The target is the yeast cell wall synthesis Kre9/Knh1-like N-terminal domain-containing protein from Agaricales.

Target sequence: MFLKSLTALALASFSAARIILQVPTNPVVGAETDINWSSDSASDPQSFTLFLLDANNLPFGLSANFGEVETSTGGTTVTIPSTVHEGQYVLRAVNSTSVDFVFATSPQFDITT

Starting nanobody binder, numbered sequentially along the chain: QVQLVESGGGLVQAGGSLRLSCAASGISDKIIVMAWYRQDPGKQRALVARILTAYGTQYDDSVKGRFTISRDNAKNTVHLQMNSLKPEDTAVYYCNAVLLKNLESYWGQGTQVTVSS

Backbone model:
Amino acid sequence: MFLKSLTALALASFSAARIILQVPTNPVVGAETDINWSSDSASDPQSFTLFLLDANNLPFGLSANFGEVETSTGGTTVTIPSTVHEGQYVLRAVNSTSVDFVFATSPQFDITT
Amino acid sequence: QVQLVESGGGLVQAGGSLRLSCAASGISDKIIVMAWYRQDPGKQRALVARILTAYGTQYDDSVKGRFTISRDNAKNTVHLQMNSLKPEDTAVYYCNAVLLKNLESYWGQGTQVTVSS
């Protein structure tokens, strides 16, 4: 009884990064935009790089690099570059030294002009 | 200044193999994407394959299973292993790199691949 349940619980309870990126409110090309996240795990990285990606071209649709942020701040203010086009996007929190390693992806959202 | 230098193109018989290489120099920033494009006369460049820093890859459907992209991040070098080549693979192949910080895209001068029947 116990061994199978304990094994399953141990595997299921292994902590991964728990950064949750929130959808920005009314993001507009060329404007300042607040980006917020929660972090609640001891295994969360101390910092991550924040990307904006075209939702229809993942993982290659990198549209902005907002740079490295401290996880503990819970948010940052960015300017959406004028080179970004109106469309559908996600945010990603990635490992700054290995950007293929994704800690979090936001829900999809629209950026307007 | 960033420079991309392709090598490994040439003439090969159908069914043969080639390995393209591209070395980036003058890099002051991390390269987020390296890619191979092809250009036919009178047409725009078309994506053949691209790779993120380690394992995120994408291939054109016409080359999937025959071509393999890989990169050596320590040397800022990307390779395209081209197997089971067909006459329709004949084109000029261009190396492309996108830098992480500014997302600027850089191109090589191209290397000719010719596949004879």

Every structure and outcome here comes from a computer prediction, with nothing measured in an assay.

## Step 1: Arg50Gly/Thr53Pro/Leu100Met

Q: Is Arg50Gly/Thr53Pro/Leu100Met predicted to strengthen the binder's hold on the target?

A: No, predicted binding gets far weaker, and no reliable complex emerges. In the parent sequence, CDR2's Arg50 hydrogen-bonds to target Asn57 and rests on target Phe60, while Thr53 touches target Val99 and bonds to Asp100. CDR3's Leu100 lies against target Phe51. Glycine and proline remove hydrogen-bond donors, a plausible cost, but the three effects cannot be separated.

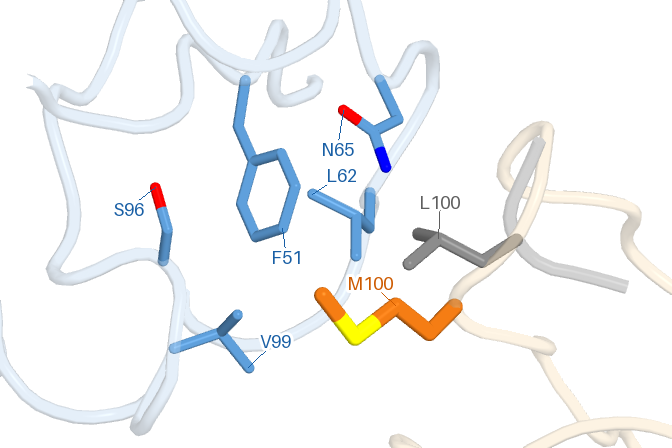
Leu100Met near target Phe51, Leu62 and Asn65, with the old side chain gray, the new one orange and target residues blue. Throughout, dashed lines are the polar contacts of just the one model drawn; a bond that most other predictions lack is treated as absent in the text.

## Step 2: Leu100Pro

Q: Would Leu100Pro alone be expected to compromise the hold?

A: Yes, severely, and the model again cannot place the binder with confidence. Besides touching target Phe51, Leu100 uses its backbone to hydrogen-bond to Asn65 on a target strand. Proline has no amide hydrogen and restricts the backbone, so it may disrupt that pairing.

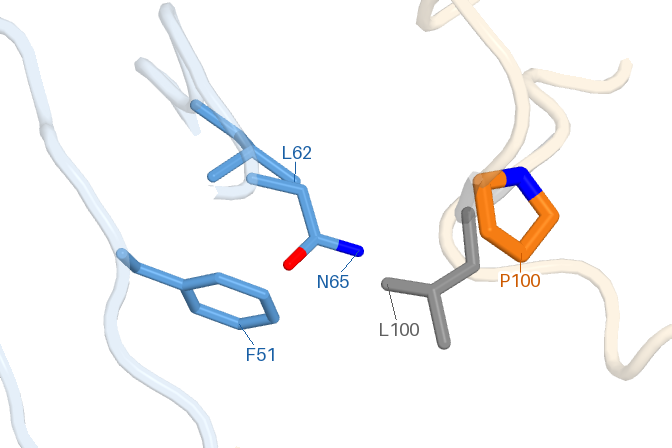
Leu100Pro laid onto the parent's pose, with target Phe51, Leu62 and Asn65.

## Step 3: Gly56Thr

Q: Going by the predictions, should Gly56Thr be avoided?

A: No, it gives a large boost to predicted binding. Gly56 in CDR2 offers only a backbone hydrogen bond to target Asp100. Threonine keeps it, adds a side-chain bond to Asp100 and packs against target Phe60. With both a hydroxyl and a methyl group, it seems well suited to a spot between an acid and an aromatic ring. The binder's Ile32, in CDR1, also gains contact with target Phe51. This variant becomes the parent sequence.

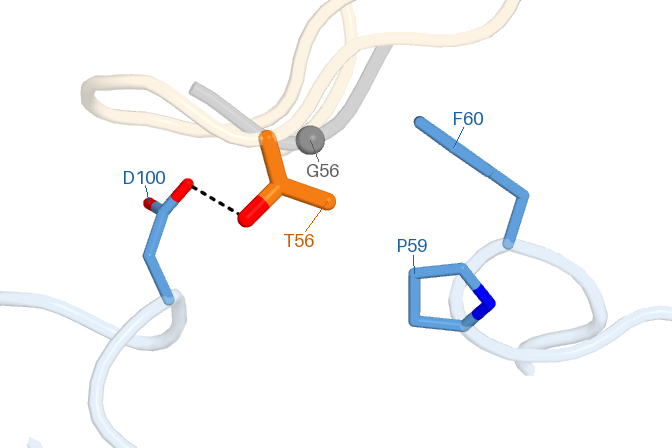
Gly56Thr with target Pro59, Phe60 and Asp100.

## Step 4: Lys30Arg/Leu52Phe/Tyr55Arg

Q: Does Lys30Arg/Leu52Phe/Tyr55Arg strengthen the modelled hold?

A: No, modelled binding gets much weaker. In CDR1, Arg30 touches target Thr97 without lysine's hydrogen bond to its backbone. In CDR2, Phe52 keeps leucine's contacts with target Phe60 and Asp100 but loses Pro59. Arg55 only grazes Asp100, giving up tyrosine's packing and hydrogen bonds despite the opposite charges.

The binder's Ile32 also parts from target Phe51 and Leu62, and its Val33 from Phe60. The bulkier side chains may shift the whole fit, though no single edit can be blamed.

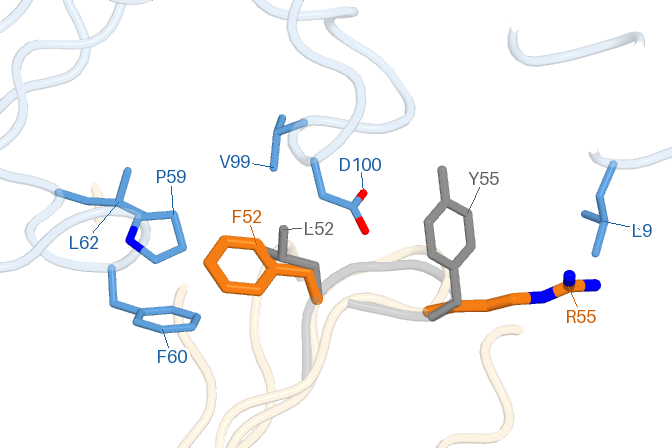
Leu52Phe and Tyr55Arg near target Pro59, Phe60 and Asp100, with the old binder laid onto the new pose.

## Step 5: Gln58Glu

Q: Would Gln58Glu be likely to compromise the computed hold?

A: Yes, computed binding weakens. Glutamine and glutamate at this CDR2 position both lean on target Phe60. The edit adds a negative charge with almost no change in shape, and the contacts do not explain the drop.

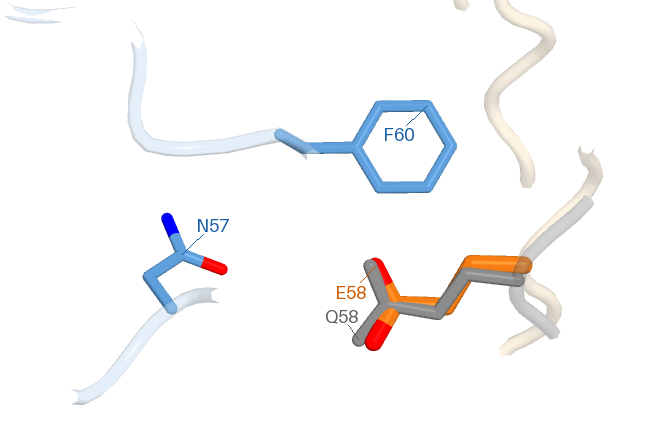
Gln58Glu with target Asn57 and Phe60.

## Step 6: Thr53Gly

Q: Do the predictions advise against Thr53Gly?

A: No, it boosts predicted binding. Thr53 bonds to target Asp100 through both backbone and side chain, whereas glycine only brushes Val99 and Asp100. The binder's Leu52 moves its contact from Asp100 to the nonpolar Val99, and its Lys30 loses the bond to target Thr97.

Glycine may let CDR2 settle more comfortably, with Thr56 still there to engage Asp100. A hydrogen bond is not always worth keeping. The edit joins the parent sequence.

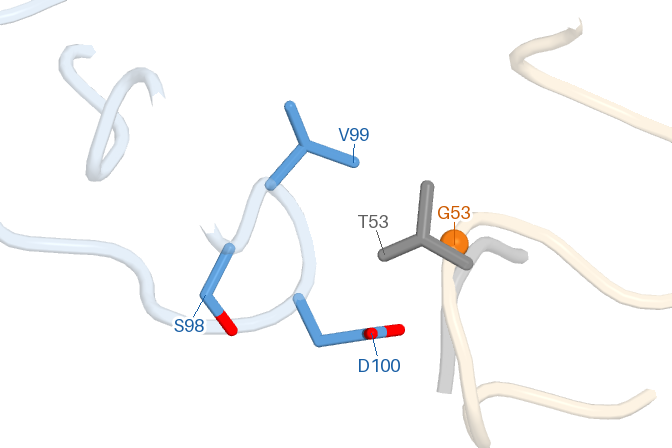
Thr53Gly with target Ser98, Val99 and Asp100.

## Step 7: Leu103Met

Q: Is Leu103Met expected to strengthen the hold?

A: No, predicted binding gets weaker. Leu103 in CDR3 covers target Leu62, Ser63 and Ala64, where a loop runs into a strand. Methionine reaches the same residues, so the contacts give no clear reason. Its more flexible, unbranched chain may fit less snugly.

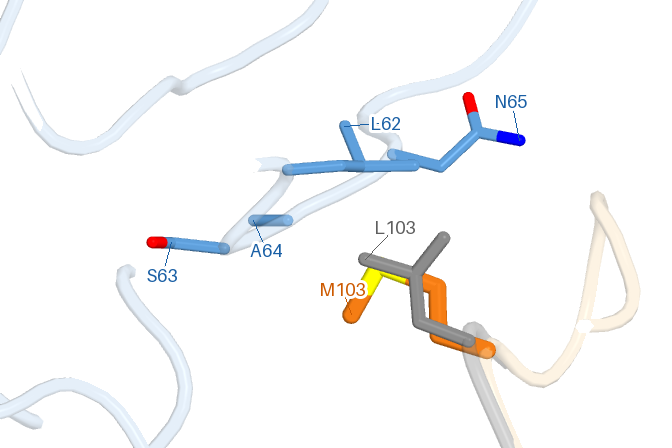
Leu103Met with target Leu62, Ser63, Ala64 and Asn65.

## Step 8: Gln58Glu

Q: Would Gln58Glu compromise the modelled hold now that the parent sequence carries Gly53?

A: Unlikely; the modelled hold stays about the same. Either side chain still touches target Phe60. The contrast with step 5 suggests that the effect depends on the rest of the binder, or reflects variation between predictions. Gln58 stays.

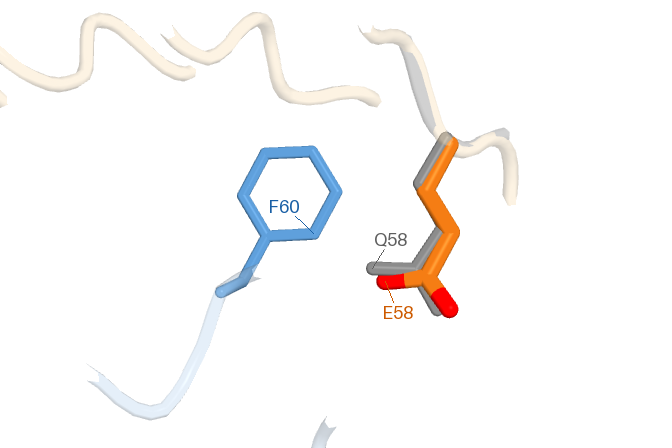
Gln58Glu beside target Phe60.

## Step 9: Ala54Glu

Q: Should Ala54Glu be avoided, as far as the model can tell?

A: Not necessarily; it is predicted to be neutral. This CDR2 residue bonds to target Asp100 through its backbone both before and after. The side chain probably points away, which would explain why one acid is tolerated so near another. The parent sequence keeps alanine.

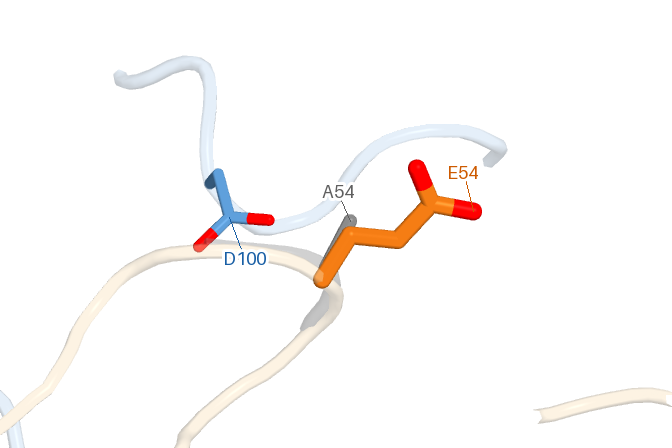
Ala54Glu beside target Asp100.

## Step 10: Arg50Leu

Q: Does Arg50Leu strengthen the computed hold?

A: No, computed binding falls sharply. Leucine still meets target Phe60 but cannot make arginine's hydrogen bond to target Asn57. The binder's Val33 also loses Phe60, and its Leu52 trades target Val99 for Leu62. Arginine seems to do two jobs, lying along the ring while its polar tip reaches Asn57, and leucine can manage only one.

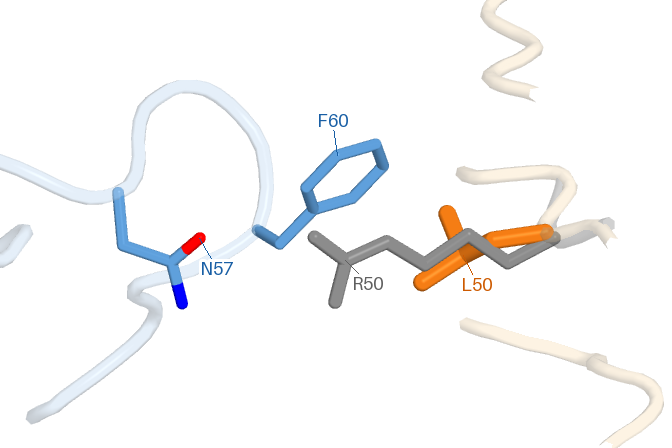
Arg50Leu with target Asn57 and Phe60.

## Step 11: Gln58Glu/Leu100Phe/Lys101Arg

Q: Would Gln58Glu/Leu100Phe/Lys101Arg be expected to compromise the hold?

A: Unlikely; the predicted hold tightens. Phe100 keeps the backbone bond to target Asn65 and extends leucine's packing from target Phe51 to Thr49 and Val99 as well. Glu58 stays against target Phe60, and CDR3's Arg101, like the lysine before it, hardly reaches Asn65. The binder's Lys30 gains a bond to the backbone of target Ser96.

The wider nonpolar coverage at position 100 is a plausible explanation, but this step does not isolate it. All three edits enter the parent sequence.

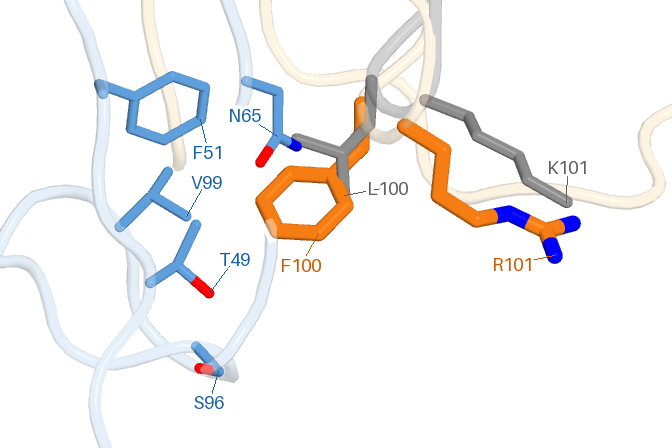
Leu100Phe and Lys101Arg with target Thr49, Phe51, Asn65 and Val99.

## Step 12: Arg50Ile/Thr56Val/Thr57Leu

Q: Do the predictions argue for avoiding Arg50Ile/Thr56Val/Thr57Leu?

A: Yes, predicted binding drops steeply, leaving no trustworthy pose. Isoleucine cannot replace Arg50's bond to target Asn57, and valine has Thr56's shape without the hydroxyl that bonds to target Asp100. Thr57, also in CDR2, only skims target Phe60 in the parent. Losing both polar links fits the earlier steps, although each edit's share is unknown.

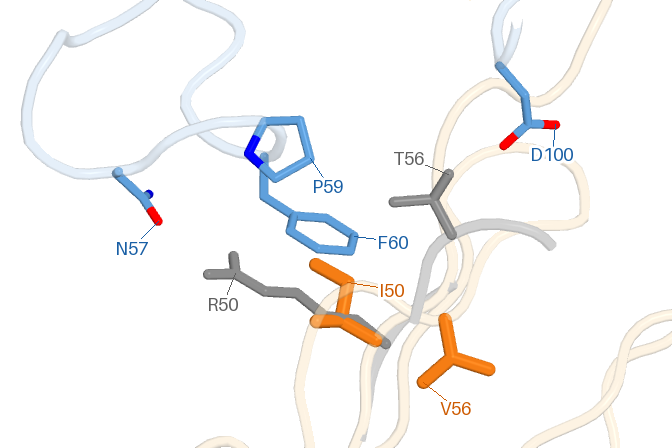
Arg50Ile and Thr56Val laid onto the parent's pose, with target Asn57, Phe60 and Asp100.

## Step 13: Glu58Leu

Q: Is Glu58Leu predicted to strengthen the hold?

A: No, predicted binding weakens. Leucine packs against target Phe60 as glutamate does, but the binder's Arg50 loses its hydrogen bond to target Asn57. A polar residue at 58 may help to position that arginine, a role either glutamine or glutamate could play.

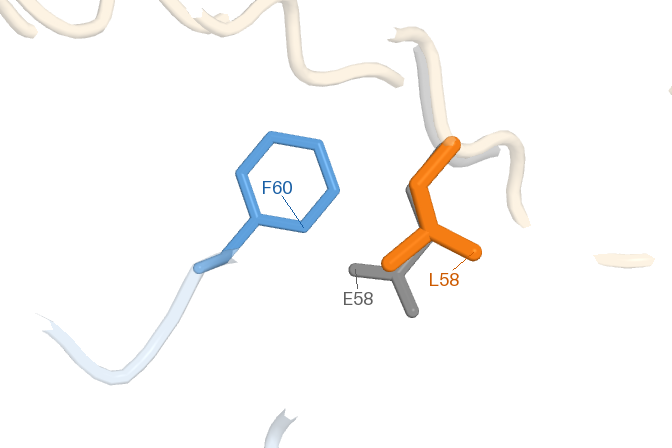
Glu58Leu beside target Phe60.

## Step 14: Tyr55Val

Q: Would Tyr55Val be likely to compromise the modelled hold?

A: Unlikely; the modelled hold hardly changes. Valine keeps tyrosine's packing against target Asp100 and adds a backbone bond to it. The binder's Leu52 gains target Pro59, while its Thr56 loses Phe60. These shifts may offset one another, and the aromatic ring appears dispensable. The parent sequence is unchanged.

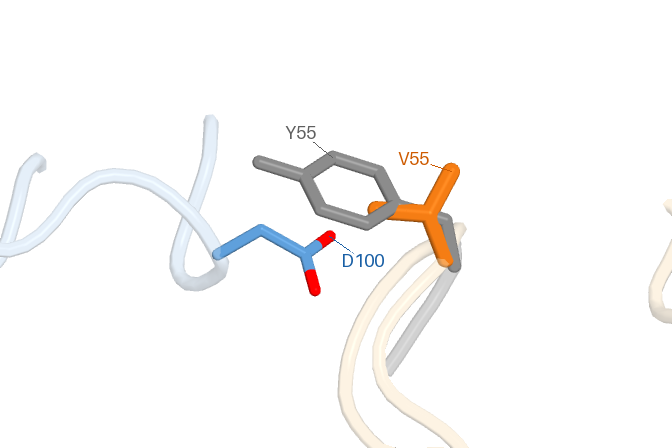
Tyr55Val beside target Asp100.

## Step 15: Leu103Ile

Q: On the computed evidence, should Leu103Ile be avoided?

A: Yes, computed binding drops. Isoleucine keeps target Leu62 and Ala64 but exchanges Ser63 for Asn65. It matches leucine in size and branches closer to the backbone. Together with the methionine result, this suggests that the site rewards leucine's particular shape and that being nonpolar is not enough.

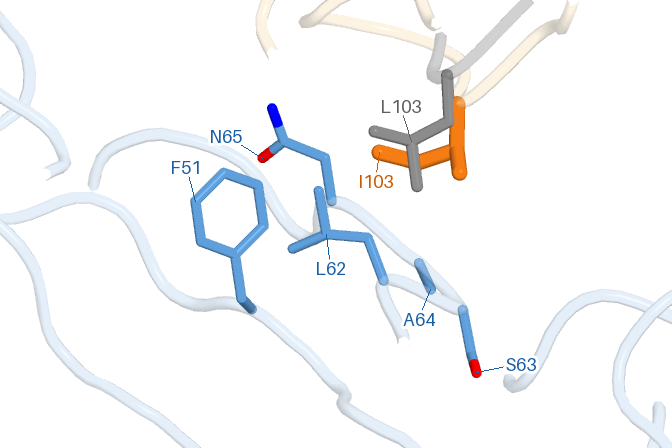
Leu103Ile with target Leu62, Ser63, Ala64 and Asn65.

## Step 16: Phe100Gly

Q: Does Phe100Gly strengthen the predicted hold?

A: No, predicted binding gets weaker. Glycine preserves the backbone bond to target Asn65 but gives up the packing against Thr49, Phe51 and Val99. Over in CDR2, the binder's Thr56 also loses its bonds to target Asp100. The side chain at 100 may therefore steady the binder beyond its own patch.

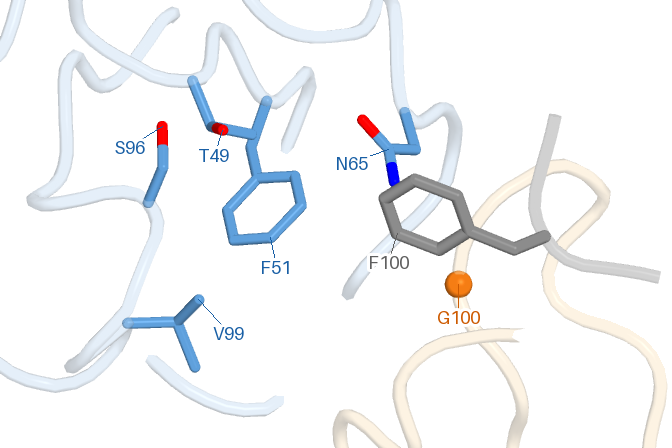
Phe100Gly with target Thr49, Phe51, Asn65 and Val99.

## Step 17: Tyr55Gln

Q: Would Tyr55Gln be expected to compromise the hold?

A: Unlikely; the predicted hold stays about the same. A backbone hydrogen bond to target Asp100 replaces tyrosine's packing there, and the binder's Thr56 slips off target Phe60. Since aromatic, small nonpolar and polar side chains fare alike, position 55 looks tolerant. Tyrosine stays.

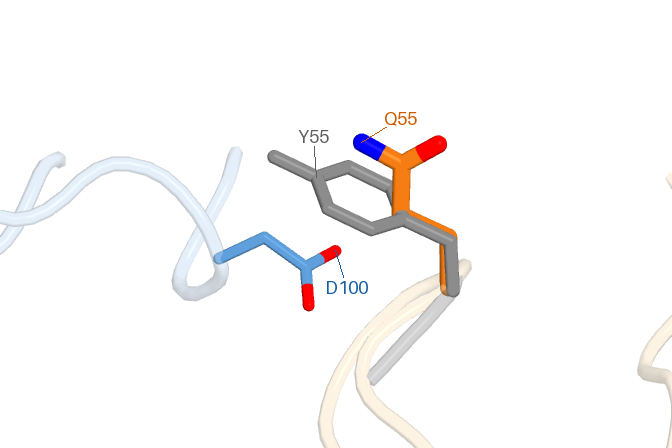
Tyr55Gln beside target Asp100.

## Step 18: Arg50Leu

Q: Do the predictions advise against Arg50Leu in the current parent sequence?

A: Yes, predicted binding drops a long way. As in step 10, leucine keeps contact with target Phe60 but forfeits the bond to target Asn57, and the binder's Val33 comes away from Phe60. Seeing the same losses in two backgrounds supports arginine as an anchor of this interface.

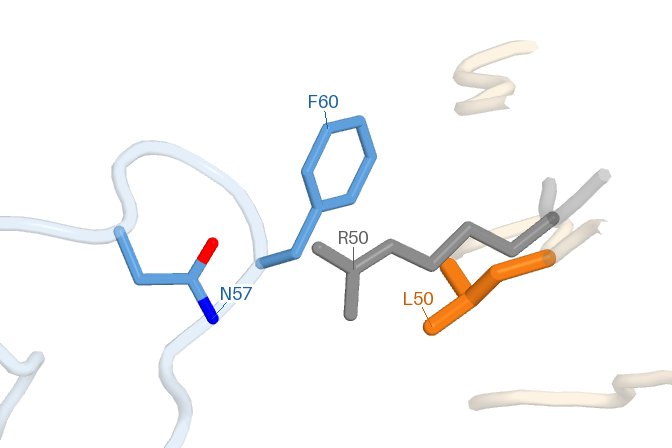
Arg50Leu with target Asn57 and Phe60.

## Step 19: Phe100Met

Q: Does Phe100Met strengthen the modelled hold?

A: No, modelled binding stays roughly where it was. Methionine reproduces the packing against target Thr49, Phe51 and Val99 and the backbone bond to Asn65. Nonpolar reach seems to matter here more than an aromatic ring. This also hints that methionine was not the main problem in step 1, although the background differs. The parent sequence keeps Phe100.

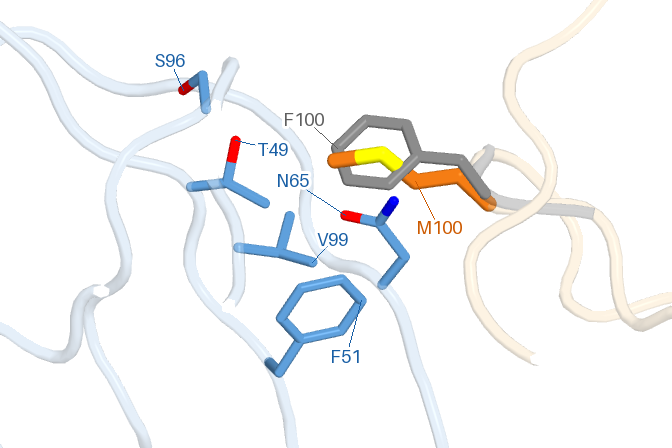
Phe100Met with target Thr49, Phe51, Asn65 and Val99.

## The resulting design

The best design overall comes from step 11 and carries Thr53Gly/Gly56Thr/Gln58Glu/Leu100Phe/Lys101Arg. It is predicted to bind far better than the starting nanobody, with a confidently modelled interface.

Final sequence: QVQLVESGGGLVQAGGSLRLSCAASGISDKIIVMAWYRQDPGKQRALVARILGAYTTEYDDSVKGRFTISRDNAKNTVHLQMNSLKPEDTAVYYCNAVLFRNLESYWGQGTQVTVSS

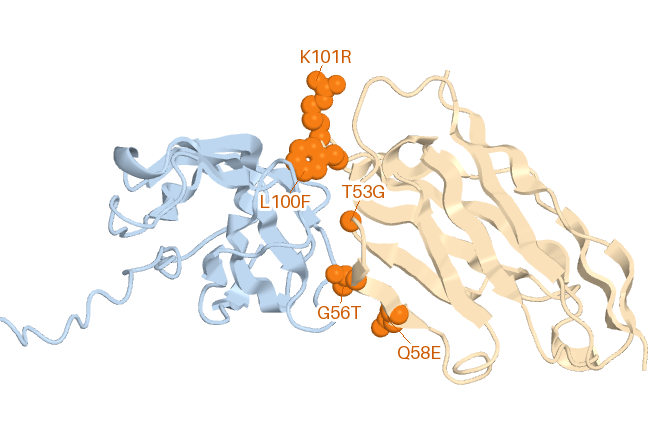
The final complex, with the target pale blue, the binder pale orange and side chains that differ from the start as orange spheres.

## What this target wants

At the target loops carrying Asn57, Phe60 and Asp100, the predictions favor side chains that both pack and hydrogen-bond. The binder's Arg50 and Thr56 each rest on Phe60 while bonding to Asn57 and Asp100, respectively. Glycine is preferred over threonine at binder position 53, and glutamate over leucine at 58. Positions 54 and 55 accept the single edits tried.

Along the target's strands, the predictions favor a large nonpolar residue at binder position 100, phenylalanine or methionine, covering Thr49, Phe51 and nearby Val99 while its backbone bonds to Asn65. Leucine is the preferred shape at 103, against target Leu62, Ser63 and Ala64. The binder's Ile32, Val33 and Leu52 supply further nonpolar packing, though none is tested alone.

The predictions disfavor nonpolar replacements for Arg50, proline or glycine at 100, methionine or isoleucine at 103, and the combined enlargement of positions 30 and 52 with arginine at 55.